Engineer: How does a nanobody grip a surface where tryptophans, which favor nonpolar company, sit among arginines and acidic residues that need polar partners? The target is a TPM domain-containing protein from Vitreoscilla.

Target sequence: MHTTNRFQRLWRHATASHKKWQQQFPKSLLTRIETLIAASEPKHLGQIRVVIENNMPLSDVWANVSPRERAWQCFGELGVWDTEYNTGVLLYIGWSDRALEIVADRGIARQVDEQVWQKICQQLSQAFVAQQFETGTETALQQLTDVLQAHIPRDGSHIADNELSDEVVVR

Starting nanobody: QVQLVESGGALVQPGGSLRLSCAASGFTVSSYVMRWYRQAPGKEREWVAGMAPGGGATSYEDSVKGRFTISRDDARNTVYLQMNSLKPEDTAVYYCNVYYGDDYWGQGTQVTVSS

Predicted complex (target, then binder):
Amino acid sequence: MHTTNRFQRLWRHATASHKKWQQQFPKSLLTRIETLIAASEPKHLGQIRVVIENNMPLSDVWANVSPRERAWQCFGELGVWDTEYNTGVLLYIGWSDRALEIVADRGIARQVDEQVWQKICQQLSQAFVAQQFETGTETALQQLTDVLQAHIPRDGSHIADNELSDEVVVR
Amino acid sequence: QVQLVESGGALVQPGGSLRLSCAASGFTVSSYVMRWYRQAPGKEREWVAGMAPGGGATSYEDSVKGRFTISRDDARNTVYLQMNSLKPEDTAVYYCNVYYGDDYWGQGTQVTVSS
Repeated sequence: MHTTNRFQRLWRHATASHKKWQQQFPKSLLTRIETLIAASEPKHLGQIRVVIENNMPLSDVWANVSPRERAWQCFGELGVWDTEYNTGVLLYIGWSDRALEIVADRGIARQVDEQVWQKICQQLSQAFVAQQFETGTETALQQLTDVLQAHIPRDGSHIADNELSDEVVVR
Repeated sequence: QVQLVESGGALVQPGGSLRLSCAASGFTVSSYVMRWYRQAPGKEREWVAGMAPGGGATSYEDSVKGRFTISRDDARNTVYLQMNSLKPEDTAVYYCNVYYGDDYWGQGTQVTVSS
């Protein structure tokens, strides 16, 4: 029974068209996201990474890795965990699974309830269903910035520099 | 459920070596950031080393760089801390840690470096 569902998921990931999803996330949108992340940095002590992934590795699909588990893997692989005050946060967009995840390190998670991230992801999901990829992503990044600014604001005096790349990771 | 069990702590002389083990269950060690912490008497728990999932990029606290190596055995679902050139200031209880929304800790293993 779950073998059929795992095979269907494996087929979906194995046959995912890179050209089709790249049309929804063109270079201009990726550049806009990077610009928004850079504009966010002066307002808070957080470090934002964005991952947009067409499909996860097929071995992970076979192992039944969930999109949330994949988000935590990306969090680890991209060094989001390696910040002085544990203030890294990752927005993960899993295209083949139609999944959106926000995962945050403990310097943020101690102050921000998980439901806050879930609401941002729900709004972004609704925007994506409506084909509003640019507007939805901009709104989600602004909401993420507002949350970080409210809980870990930057006051113009730096304790830590930008510790992570602003570059969107596309897979 | 998530469980971490450390072992391998011992009394060793300065300059000696020791390998700590952390056997994990309830999750796959290669999928998450695995960390070692230590706590000396009267001090706060401090981060020692971390290992990223996948390719396994590592990071170390400055005072242990070049002396300690974090590694893992995916088949045994176990994380290691190889400690070389041990110093008295390395004396502490060593803890294995994983974080993915909640913190999970082992019981700790005592390392004592003394003449």

Analyst: It has to match shape and charge together. All structures and outcomes here come from a prediction model rather than measurement, so real binding may differ. Numbering runs sequentially along each chain, without an antibody scheme, and each variant is compared with the working design, the best so far.

Engineer: In the binder's CDR2, A57 only grazes the target's W81. What does A57S do?

Analyst: Predicted affinity increases, and S57 enters the working design. Serine adds a hydroxyl but has the same marginal contact with W81, so the contacts don't explain the gain.

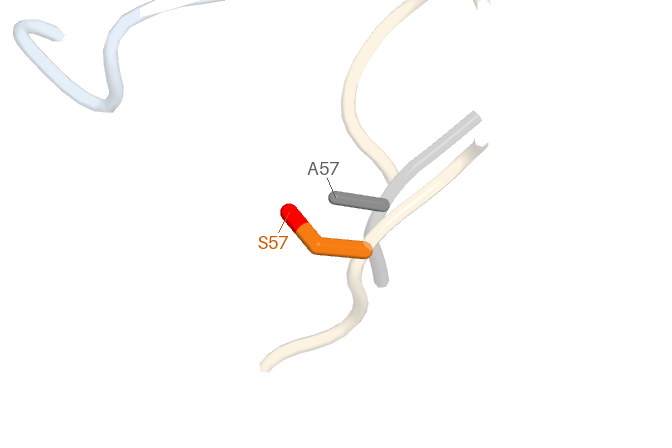
A57S is shown with the old side chain gray and the new one orange; target residues, blue in close-ups, are too distant to appear here. Each close-up shows one of several predicted models, with close polar atoms joined by dashes; a bond that most other predictions lack is treated as absent in the text.

Engineer: D103 in CDR3 forms a salt bridge with the target's R106. What about D103F?

Analyst: This variant is predicted to bind far worse, and D103 stays. The nanobody can no longer be placed reliably. Presumably a ring cannot make up for the lost charge pair in these surroundings.

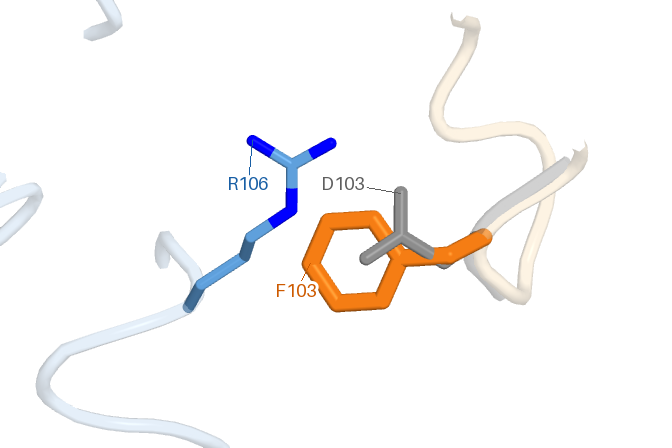
D103F is laid onto the earlier design's pose, beside target R106.

Engineer: S31 in CDR1 rests against the target's Q73. How does S31K fare?

Analyst: Predicted affinity is essentially unchanged, so serine remains. Lysine keeps the Q73 contact and pairs with target D60, while binder R35 gains a salt bridge to target D105. Such pairs may only repay the cost of drawing charges out of water.

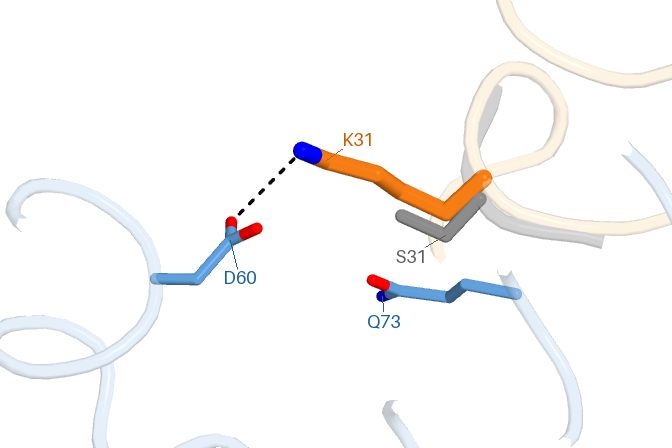
S31K is shown with target D60 and Q73.

Engineer: Y99 in CDR3 lies against the target's W72, D105 and R106 and hydrogen-bonds to its backbone at A104. What follows from Y99H?

Analyst: The predicted effect is negative, and the mutation is dropped. Histidine retains only the W72 contact. Hydrogen bonds from binder N97 to R106 and from the binder's Y100 backbone to W72 also disappear. The smaller ring probably leaves space that nothing else fills.

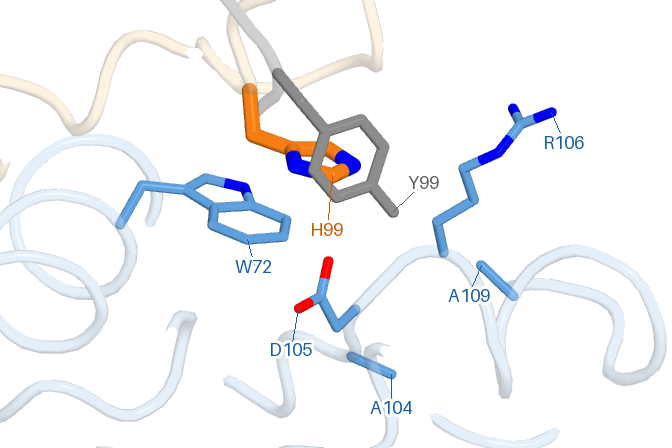
Y99H is shown with target W72, A104, D105, R106 and A109.

Engineer: Suppose P53Q comes with D103W. P53 in CDR2 sits against the target's helical G76 and E77, and binder D103 pairs with target R106.

Analyst: Predicted affinity decreases sharply, and neither is kept. No dependable complex emerges. Losing the salt bridge is a plausible cause, but replacing a rigid proline could also contribute.

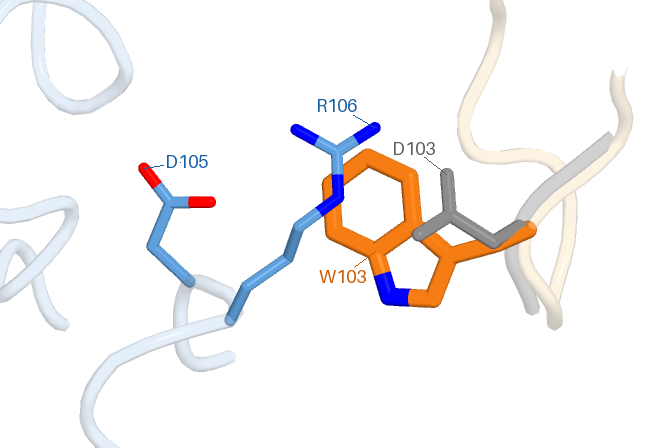
D103W is overlaid on the earlier design's pose, near target D105 and R106.

Engineer: And S31D with D103A, changing the binder residues that meet the target's Q73 and R106?

Analyst: That pair is predicted to bind much worse and is discarded. Its placement is uncertain. Alanine is too small to suggest crowding, which points toward the missing contact with R106, although the new charge at binder position 31 may share the blame.

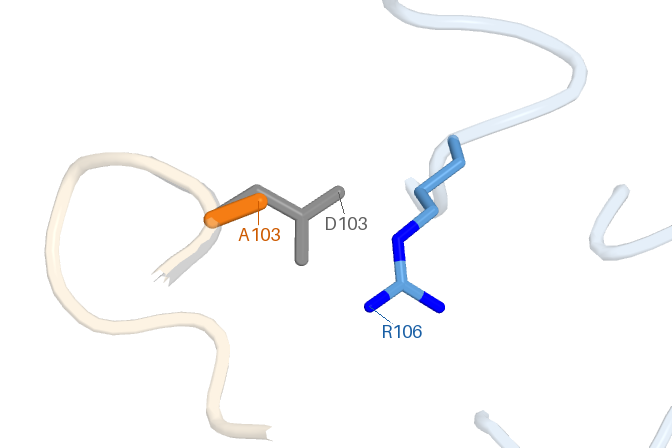
D103A is laid onto the earlier design's pose, with target R106.

Engineer: Y32 in CDR1 leans on the target's W72. What if Y32F removes its hydroxyl?

Analyst: Predicted affinity decreases, so tyrosine stays. Phenylalanine still touches W72, but the binder's Y100 backbone loses its hydrogen bond to that residue. The hydroxyl may help position the neighboring loop.

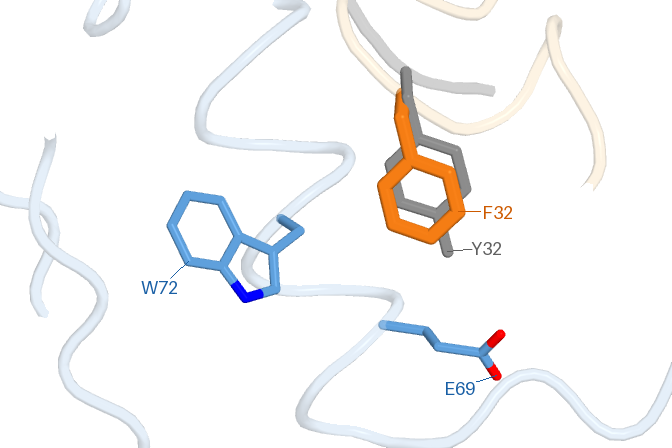
Y32F is shown with target E69 and W72.

Engineer: What about Y99A together with D103F? Binder Y99 contacts the target's W72, A104, D105 and R106, and binder D103 supplies the salt bridge to R106.

Analyst: The combination is predicted to bind better, and both mutations join the working design. A99 touches W72, while F103 spreads across W72, D105 and R106, much as the tyrosine did. Binder Y32 gains a hydrogen bond to target Q73. Binder R35 gains one to the target's W81 backbone and is no longer close to the like charge of R106, although binder Y37 and N97 lose their hydrogen bonds to that arginine.

Since D103F alone has a strongly negative predicted effect, the likely explanation is that alanine clears room for the new ring. Y99A is not tried alone, so the gain belongs to the pair.

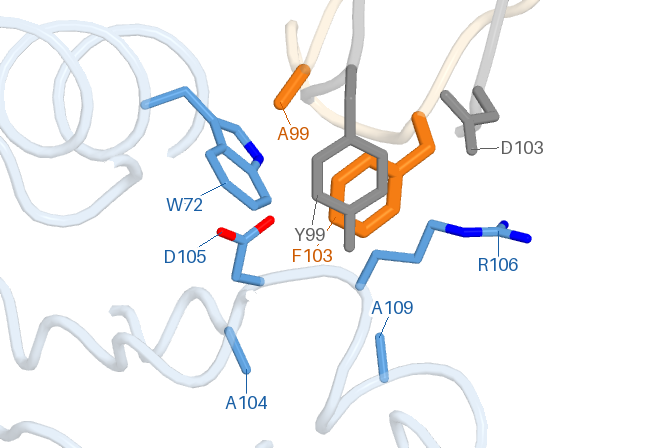
Y99A and D103F are shown with target W72, A104, D105, R106 and A109.

Engineer: G101 in CDR3 hydrogen-bonds through its backbone to the target's R68. What does G101D bring?

Analyst: The predicted effect is positive, and D101 is carried forward. The backbone bond survives, and the new side chain settles against R68. Added contact and an acid near that arginine probably outweigh repulsion from the target's nearby E69, though no salt bridge is modelled.

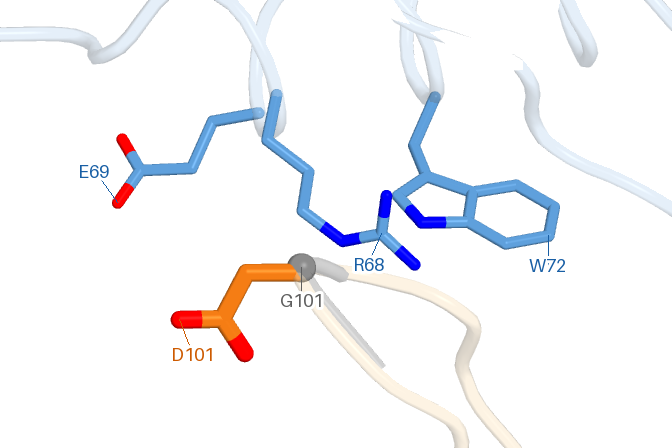
G101D is shown with target R68, E69 and W72.

Engineer: With that aspartate against target R68 and close to E69, does lengthening it through D101E matter?

Analyst: Predicted affinity holds about level, and the working design keeps D101. Glutamate preserves the backbone bond and touches both R68 and E69, so the position seems to accept an acid of either length.

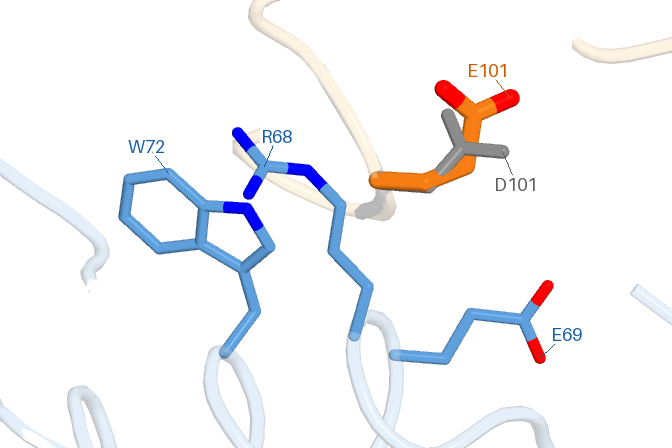
D101E is shown beside target R68, E69 and W72.

Engineer: Binder Y32 now contacts the target's E69, W72 and Q73, with a hydrogen bond to Q73, while binder S57 just brushes target W81. How do Y32N and S57T do together?

Analyst: They are predicted to bind worse, and neither is adopted. N32 scarcely reaches Q73, and T57 remains peripheral. Binder V33 gains contact with target F75 and G76, but binder D101 and F103 lose their packing against target R68 and A109, respectively. Removing the broad ring looks the likelier cause, though the mutations aren't separated.

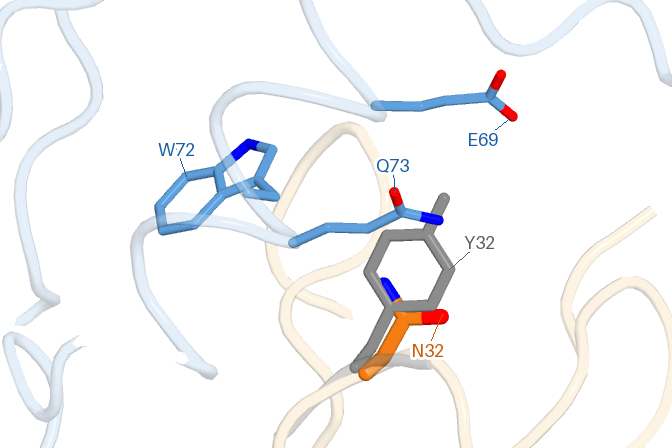
Y32N is shown with target E69, W72 and Q73.

Engineer: Y100 in CDR3 lies against the target's E69 and hydrogen-bonds to it. What happens with Y100H?

Analyst: The predicted effect is roughly neutral, and Y100 stays. Histidine touches E69 without the hydrogen bond. Binder V33 picks up target G76, while binder D101 loses its packing on target R68. The tyrosine's hydrogen bond appears dispensable.

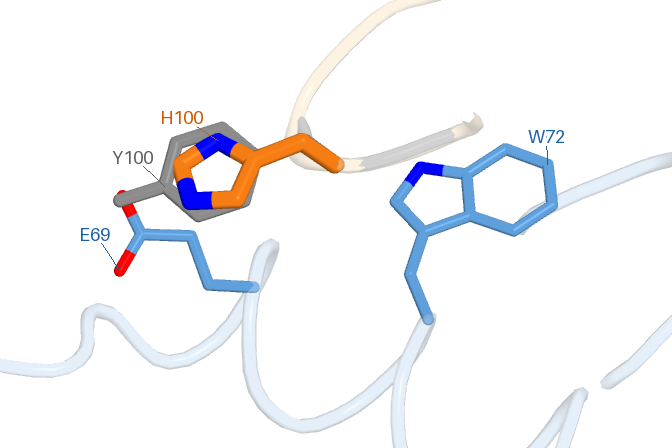
Y100H is shown with target E69 and W72.

Engineer: Consider R35L with D101R. R35 in CDR1 touches the target's W81, bonds to its backbone and forms a salt bridge with target D105. Binder D101 sits against target R68.

Analyst: Predicted affinity decreases greatly, and both are set aside. There is no trustworthy arrangement from which to read contacts. Leucine cannot make the arginine's polar bonds, and R101 would put a positive charge beside R68, so either or both could be responsible.

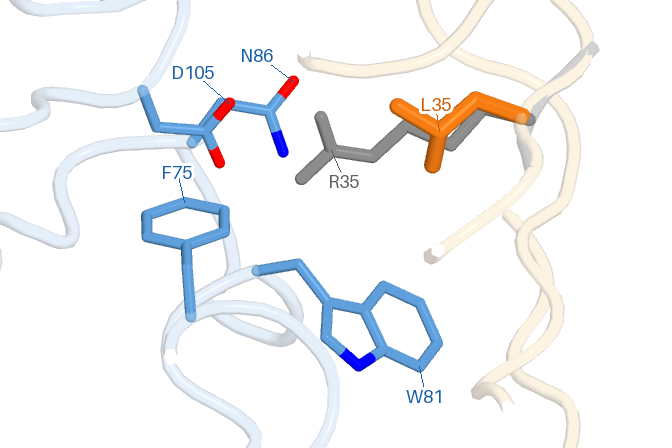
R35L is overlaid on the earlier design's pose, with target F75, W81, N86 and D105.

Engineer: Binder V33 touches target W81, and binder A99 touches target W72. What about V33I with A99Y?

Analyst: The predicted effect is strongly negative, leaving the working design unchanged. No clear binding orientation emerges. The restored tyrosine would plausibly compete with binder F103 for the same space, though the bulkier isoleucine may also interfere.

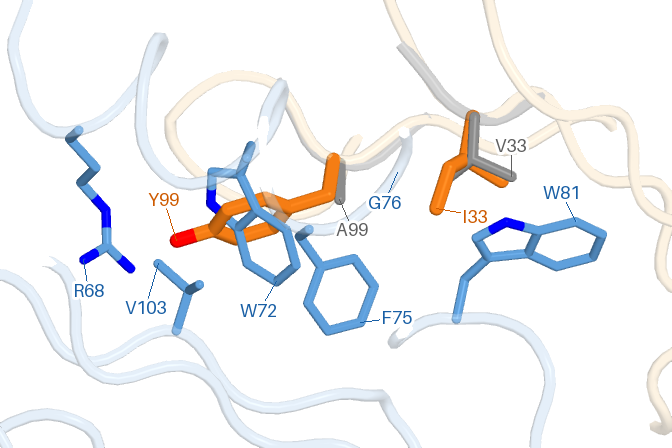
A99Y and V33I are laid onto the earlier design's pose, with target R68, W72, F75, G76, W81 and V103.

Engineer: G50 in CDR2 makes only glancing contact with the target's W81. What does G50R do?

Analyst: The variant is predicted to bind worse, so glycine stays. R50 lies against W81, hydrogen-bonds to its backbone and to target N86, and pairs with target D82. Meanwhile, binder R35 loses its own packing and hydrogen bond with W81. The new arginine seems to displace an existing partner, an exchange that may cost more than it returns.

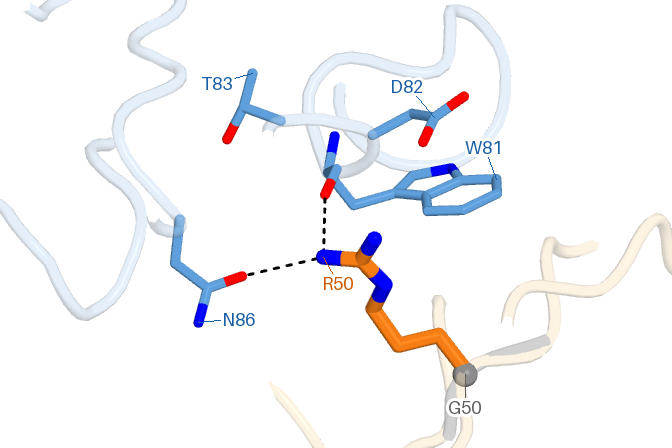
G50R is shown with target W81, D82, T83 and N86.

Engineer: Which design comes out best overall?

Analyst: The one carrying A57S, Y99A, G101D and D103F. It is predicted to bind far better than the starting nanobody, and its interface is modelled with confidence.

Final sequence: QVQLVESGGALVQPGGSLRLSCAASGFTVSSYVMRWYRQAPGKEREWVAGMAPGGGSTSYEDSVKGRFTISRDDARNTVYLQMNSLKPEDTAVYYCNVAYDDFYWGQGTQVTVSS

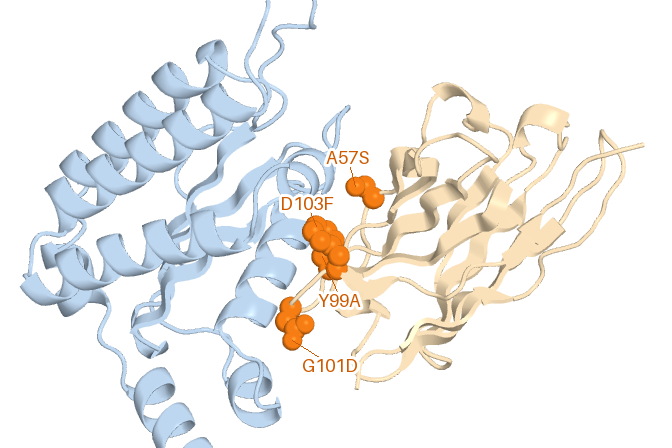
The final complex has the target in pale blue and the binder in pale orange, with side chains that differ from the start as orange spheres.

Engineer: So what does this target want from a binder?

Analyst: The predictions favor a single aromatic ring across the target's W72, D105 and R106, best supplied here by binder F103 with a small alanine at 99. They favor tyrosine at binder position 32, against the target helix bearing E69, W72 and Q73, and an acid at binder position 101 beside target R68. Binder position 100 accepts tyrosine or histidine, and serine is preferred to alanine at 57 for no evident reason.

The target's W81 is surrounded by binder V33, R35, A52 and S59, with R35 also pairing with target D105. The framework takes part too: its Y37, R45 and W105 meet target R106, and its E44 pairs with target R110, although no variant probes these four positions.

The predictions argue against large rings at both binder positions 99 and 103, removing D103 while Y99 remains, trimming Y32, and adding an arginine at 50 that competes with R35. They favor side chains that leave one another room, and an extra salt bridge alone does not ensure higher predicted affinity.